Changes to a nanobody against a Pedobacter DUF5655 protein

An aspartate in a loop, flanked by a glutamate and an asparagine, marks this site on the DUF5655 domain-containing protein of Pedobacter quisquiliarum. All structures and outcomes here come from computer prediction, and none has been checked by experiment.

Target: MTNMVFNDPQLAEFLSRKSAHSKLLLAHLVSAFDEIGEVHVHATKTMVGFRRRRNFAYIIQFGKGFIDFLLPFKEPFEDNLCFRKISQLPGEQTYNHHIRIMAAEDINEEVRFYMQKAYGLAD

Starting nanobody: QVQLQESGGGLVQPGGSLRLSCAASGSPISKYILGWYRQAPGKQRELVAAISRKRFTKYADSVKGRFTISRDNAKNTVYLQMNSLKPEDTAVYYCTARDIRDSGDYWGQGTQVTVSS

A model of the two together, with the target as the first chain:
Amino acid sequence: MTNMVFNDPQLAEFLSRKSAHSKLLLAHLVSAFDEIGEVHVHATKTMVGFRRRRNFAYIIQFGKGFIDFLLPFKEPFEDNLCFRKISQLPGEQTYNHHIRIMAAEDINEEVRFYMQKAYGLAD
Amino acid sequence: QVQLQESGGGLVQPGGSLRLSCAASGSPISKYILGWYRQAPGKQRELVAAISRKRFTKYADSVKGRFTISRDNAKNTVYLQMNSLKPEDTAVYYCTARDIRDSGDYWGQGTQVTVSS
């Protein structure tokens, strides 16, 4: 993250209505990706995306005390503790793996393993 | 739909050990993530330990190195071995099961563990 530009007006506007706690959780997640490699963080109309050449991770919901974060993969990783839900996109081979982050400690070794896997596949 | 029944709670002195068991019926536990939660009076319920379908485990920091979760799919049972017990471990302990494809959680009725001199 150290190589990313944080003066993005669209991201700032998107985050202006989010709780202080969920923005702190975003910062923790961004810091964890910084340990893995260079990532561009951007806002869409409804989400925050994490991109190398293409998007490989998304925050799809900012709650008062949590963020919901997903990693798309081409296979389901059903032997896990960190995914609250794995859903298949209709008509596709893509499986969205959902993680709820409520505290920095929820970004644990297992979560980092899958973050690294998603990052690597987005090269 | 899975039903869960805890056993093995009781009164124990500080430093002692207990093994909790959770017998499942109605569905094989092999399809579930299993866990133990606890709730002390006046406190919120907290995760103690969880075990994935095959090999991942997770523990609360307060119990790491003292508690061990395990599962025996053939006996349809999940266990919590509790060693070096402290008064702070006093709580009602609940067994849980969760199917990752189904957002529903299943809970036992709980078993009391009391650690007191």

Numbering is sequential along each chain, and every change is to the binder. Initially, its CDR2 residues Ser52, Arg53 and Lys54 hydrogen-bond to that aspartate, target Asp79, while Phe56 rests against Asp79 and Leu81. In CDR3, Arg98 bonds to the backbone of target Phe83 and Arg84, and Ile100 lies against target Ile86. Binder Arg53 and Arg101 form salt bridges with target Glu78.

Variant 1. Applying I51V and R101H yields a binder predicted to match the starting design, which is kept. Either side chain at 51 only grazes target Leu81. His101 gives up the salt bridge to target Glu78, so that pairing seems dispensable here.

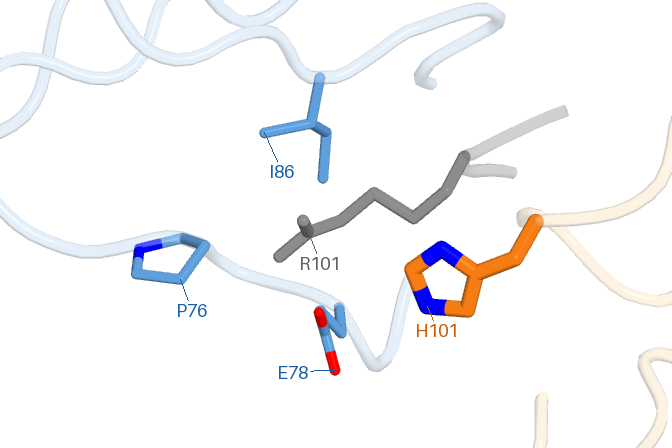
R101H near target Pro76, Glu78 and Ile86, with the old side chain gray, the new one orange and target residues blue. Dashes in these pictures mark polar contacts in a single prediction; the text follows the consensus of the predictions, so the two can differ.

Variant 2. Carrying S52D and K54T, the binder is greatly impaired in predicted binding, with no reliable placement on the target. Both original residues bond to target Asp79. An aspartate at 52 may repel that acid, though the two changes cannot be separated.

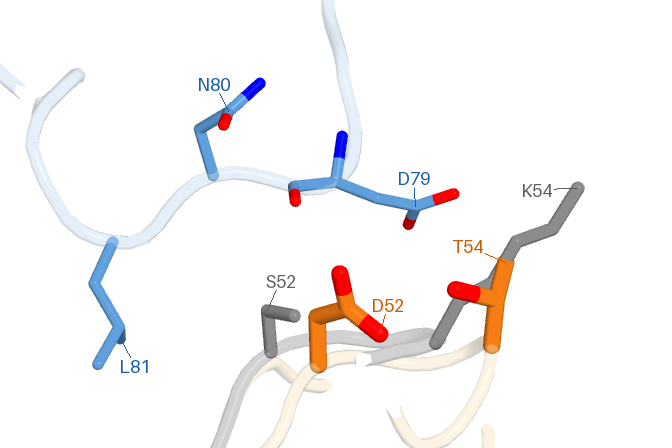
S52D and K54T beside target Asp79, Asn80 and Leu81.

Variant 3. With A50Y and F56L, the binder is expected to bind far less readily, and its position becomes uncertain. Little Ala50 sits at the edge of target Leu81, where a tyrosine may not fit. Losing the Phe56 ring against target Asp79 and Leu81 could also contribute.

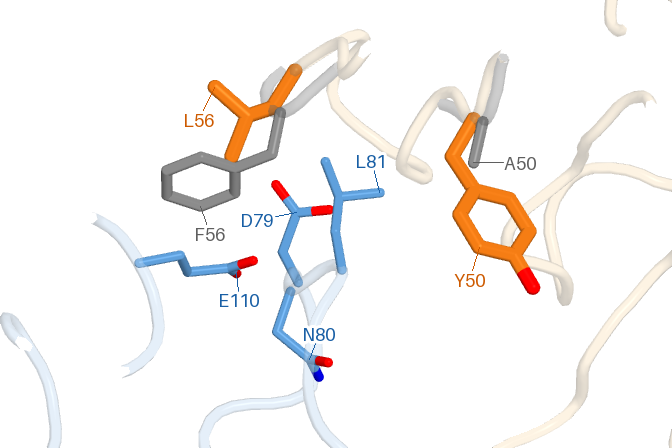
A50Y and F56L near target Asp79, Leu81 and Glu110.

Variant 4. Introduced together, R53K and F56Y produce a predicted gain in binding, and both are carried forward. Lys53 keeps the backbone hydrogen bond to target Asp79 and lies against it, giving up the Glu78 salt bridge. Tyr56 only brushes target Leu81. Binder Arg101 now nestles against target Glu78, Ile86 and Tyr95, so the benefit may come from better seating of CDR3.

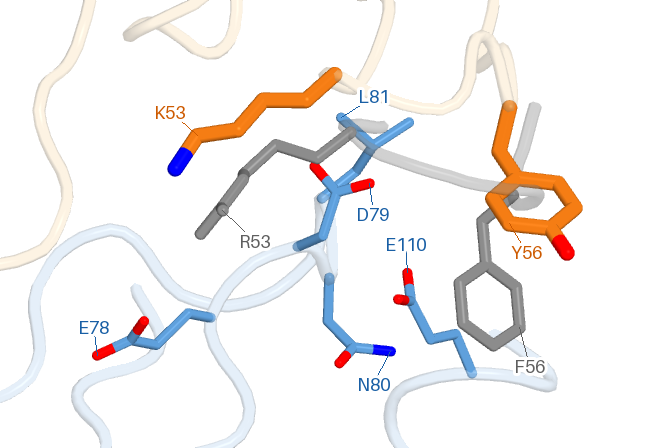
R53K and F56Y beside target Glu78, Asp79 and Leu81.

Variant 5. The S52A and Y56R variant is modelled to bind about as favorably as the best design so far, and is set aside. Ala52 loses the hydrogen bond to target Asp79 but still meets Leu81, which Arg56 only skims. Fit may matter more at 52 than the hydroxyl does.

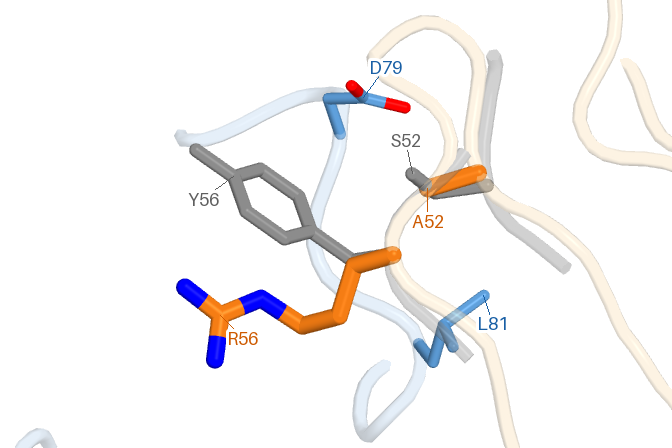
S52A and Y56R beside target Asp79 and Leu81.

Variant 6. Applying S52K and Y56R yields a much looser predicted binder, without a dependable pose. Only position 52 differs from variant 5, which implicates the lysine. It is probably too long for serine's place beside target Asp79 and Leu81, despite its complementary charge.

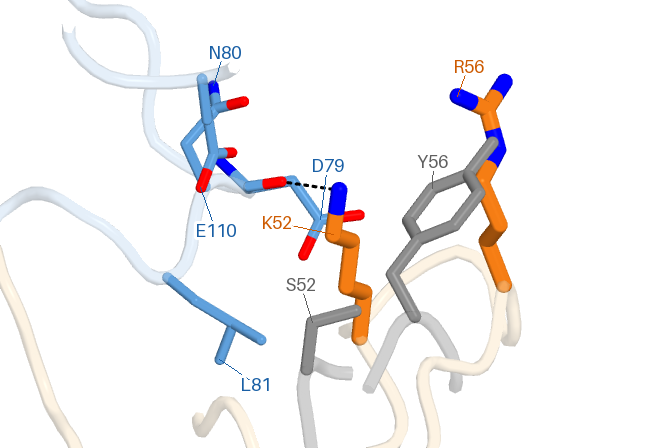
S52K and Y56R near target Asp79, Asn80 and Leu81.

Variant 7. Carrying I100G and R101L, the binder is impaired in modelled binding. Ile100 lies across target Glu78, Phe83, Lys85 and Ile86 and pairs backbones with Ile86, whereas glycine hardly reaches this surface. Leu101 stays against target Glu78 and Ile86 but loses the salt bridge and Tyr95. Either loss could be responsible.

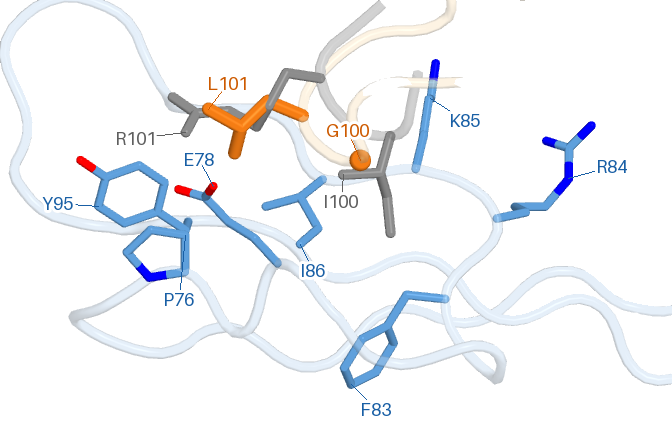
I100G and R101L facing target Glu78, Phe83, Ile86 and Tyr95.

Variant 8. With Y56V and D102E, the binder is predicted to bind more readily, and this becomes the best design so far. Valine, like tyrosine, only grazes target Leu81. CDR3 residue 102 goes from brushing target Lys85 to having no lasting contact. These contacts do not explain the gain.

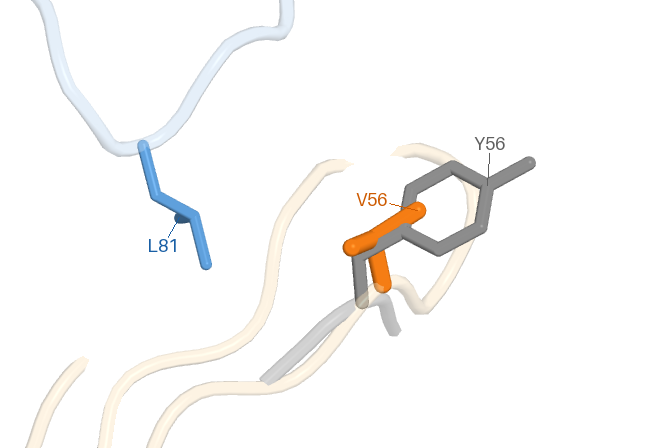
Y56V beside target Leu81.

Variant 9. Introducing V56F and I100G produces no net change in predicted binding, and neither is kept. Gly100 loses the packing on target Glu78 and Phe83 through Ile86, along with the backbone bond. In a shifted pose, Phe56 meets target Leu81, Glu110, Phe113 and Tyr114, which may compensate.

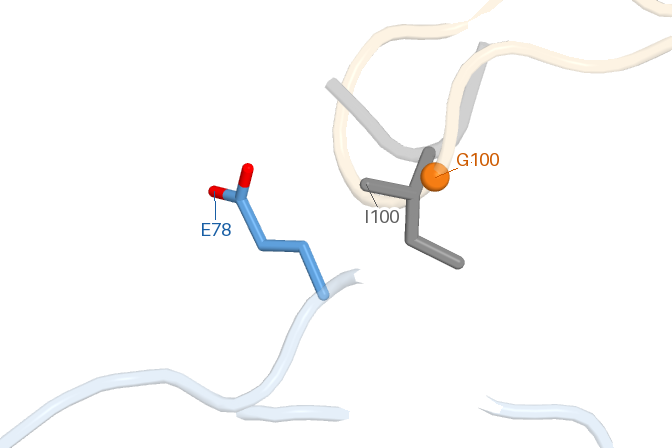
I100G near target Glu78, with the old binder superimposed on the new pose.

Variant 10. The V56F and R101L variant is predicted to bind less favorably than the best design so far. Here Phe56 rests on target Asp79 and Leu81. Leu101 again lacks the Glu78 salt bridge and the Tyr95 contact, and a new bridge from binder Lys53 to Glu78 apparently cannot make up the difference.

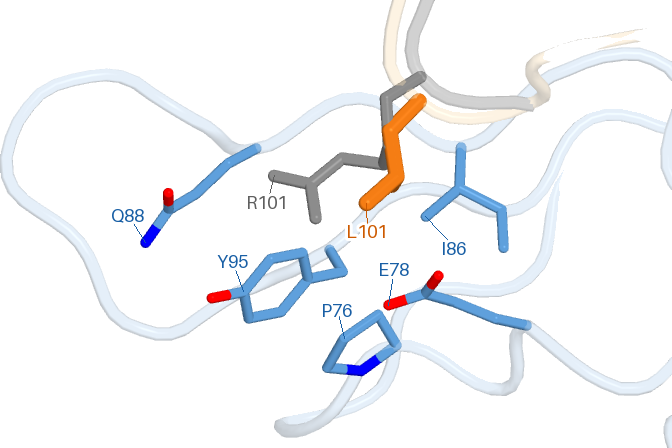
R101L among target Glu78, Ile86, Gln88 and Tyr95.

Variant 11. Applied to the best design so far, I100G and R101L yield a looser predicted binder. This time Gly100 keeps the backbone bond to target Ile86 without the surrounding packing, and Leu101 lacks the same contacts as before. Backbone pairing seems insufficient to offset those losses.

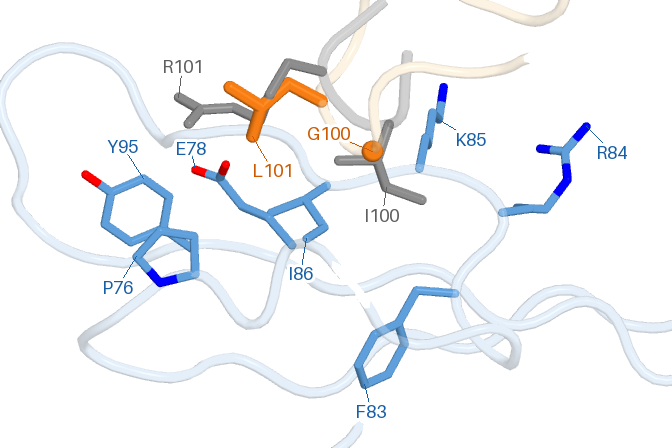
I100G and R101L beside target Glu78, Lys85, Ile86 and Tyr95.

Variant 12. Carrying K31R and K53R, the binder is impaired in computed binding. Position 31, in CDR1, makes no lasting contact either way. Arg53 gains a salt bridge to target Asp79, but binder Ile33 leaves Asp79 and Arg101 leaves target Ile86 and Tyr95. This reverses packing gained in variant 4, suggesting that lysine at 53 lets CDR3 seat better.

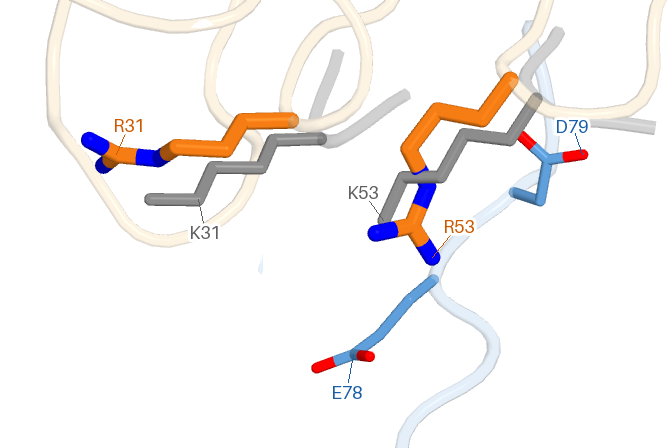
K31R and K53R, with target Glu78 and Asp79.

Variant 13. With D99R and I100G, the binder is expected to bind less readily. Neither side chain at 99 holds onto the target. Gly100 again gives up the broad packing, and a new backbone bond from binder Arg101 to target Ile86 does not appear to replace it.

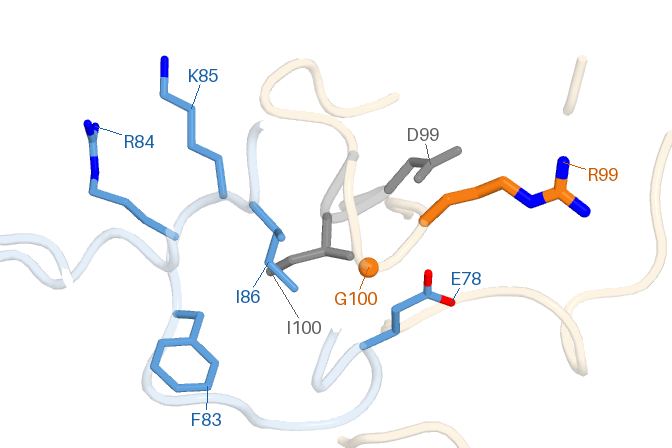
D99R and I100G near target Glu78, Arg84, Lys85 and Ile86.

Variant 14. Introducing R98Y and I100N produces a large predicted loss in binding and leaves the pose unresolved. Arg98 normally lies against target Arg84, and Ile100 covers the adjoining surface. A rigid ring at 98 or a polar amide at 100 may suit this patch poorly.

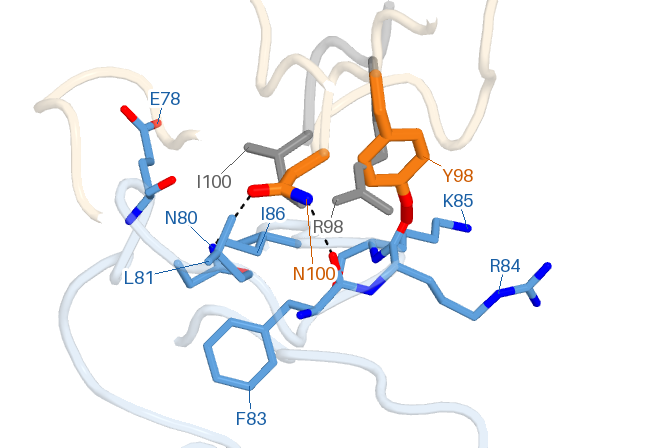
R98Y and I100N facing target Phe83, Arg84, Lys85 and Ile86.

Variant 15. The I33N and K53R variant is computed to bind far less favorably than the best design so far. CDR1 residue 33 moves from target Asp79 to Leu81, and Arg53 turns to bridge with Glu78. Binder residues 52, 53 and 54 all lose their hydrogen bonds to Asp79. The drop exceeds that of variant 12, hinting that Ile33 supports this arrangement.

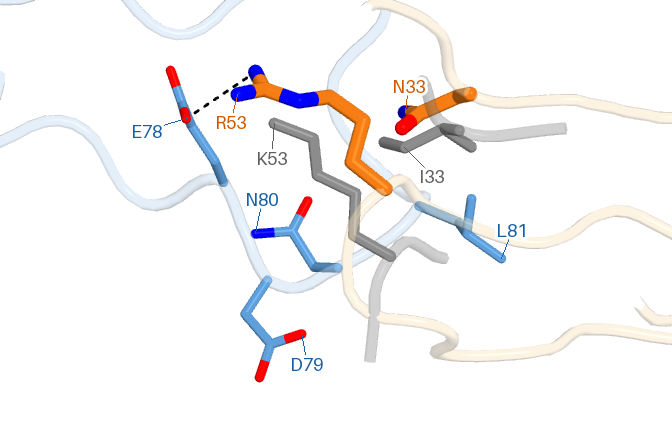
I33N and K53R around target Glu78, Asp79 and Leu81.

Variant 16. Applying K53L and R98Q yields a much looser predicted binder that cannot be placed with confidence. The changes remove positive charge beside target Asp79 and shorten the side chain lying on target Arg84. Either could matter, although both variants that replace Arg98 fare very poorly.

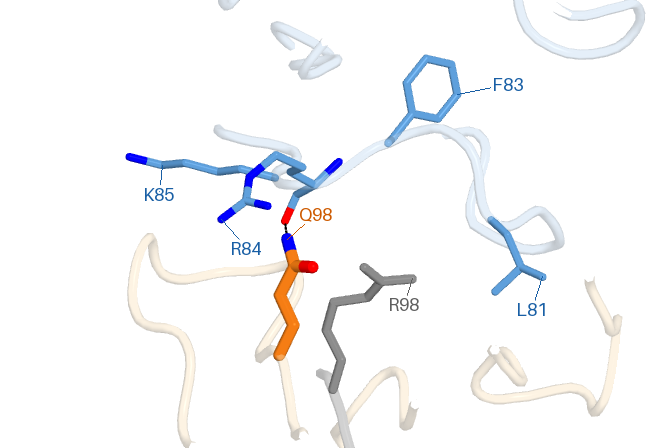
R98Q near target Leu81, Phe83, Arg84 and Lys85.

Variant 17. Carrying K54D and I100L, the binder is improved in predicted binding, and both changes are kept. Asp54 retains the backbone bond to target Asp79 despite bringing like charges close. Leu100 preserves isoleucine's contacts, and binder Arg98 regains a bond to the backbone of target Phe83. Leucine may fit better, but its effect is not isolated.

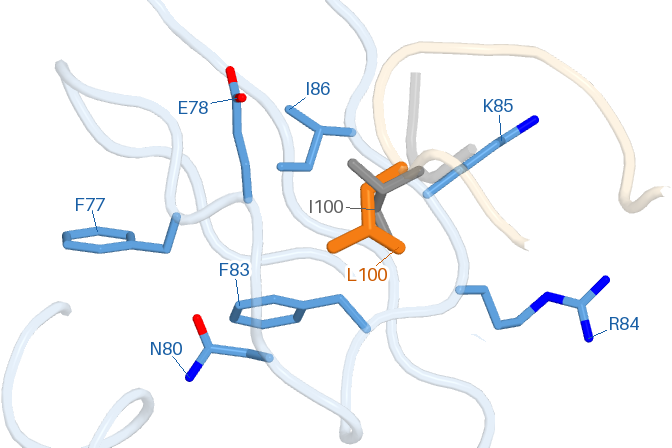
I100L against target Glu78, Phe83, Arg84, Lys85 and Ile86.

Variant 18. With S52N and D54R, the binder is predicted to bind about as before, and neither change is adopted. Asn52 bonds to the backbone of target Asp79 and still meets Leu81. Arg54 removes the like-charge pairing and keeps its backbone bond, suggesting that charge at 54 matters little.

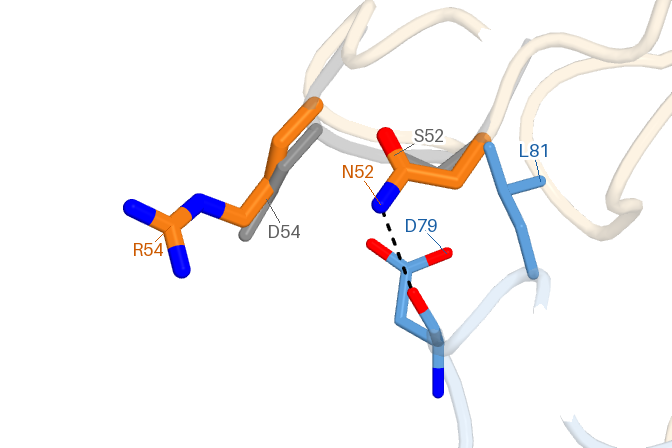
S52N and D54R beside target Asp79 and Leu81.

The best design overall is variant 17, which carries R53K, K54D, F56V, I100L and D102E. It has a confidently modelled interface and is predicted to bind far better than the start.

Final nanobody: QVQLQESGGGLVQPGGSLRLSCAASGSPISKYILGWYRQAPGKQRELVAAISKDRVTKYADSVKGRFTISRDNAKNTVYLQMNSLKPEDTAVYYCTARDLRESGDYWGQGTQVTVSS

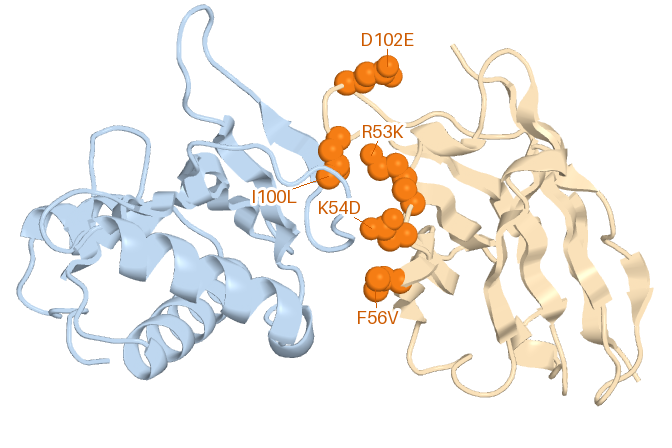
The final complex, with the target pale blue, the binder pale orange and side chains that differ from the start as orange spheres.

Around target Asp79, the predictions favor backbone hydrogen bonds from binder positions 53 and 54, with lysine at 53 and isoleucine at 33 packed alongside. Near target Leu81, they favor alanine at 50 and a compact, uncharged residue at 52. Positions 54 and 56 accept varied side chains. Along target Phe83 to Ile86, they favor arginine at 98 and a branched hydrophobic residue at 100, whose backbone pairs with Ile86. Arginine at 101 suits the site by combining a Glu78 salt bridge with packing on Ile86 and Tyr95.

The predictions argue most directly against lysine at 52, and consistently against leucine at 101 or a return to arginine at 53. From paired changes, they also caution against tyrosine at 50, aspartate at 52, asparagine at 33 or 100, leucine at 53 and replacing Arg98. Glycine at 100 breaks even only alongside new packing elsewhere. Overall, close fit appears to count for more on this target than added charge pairs.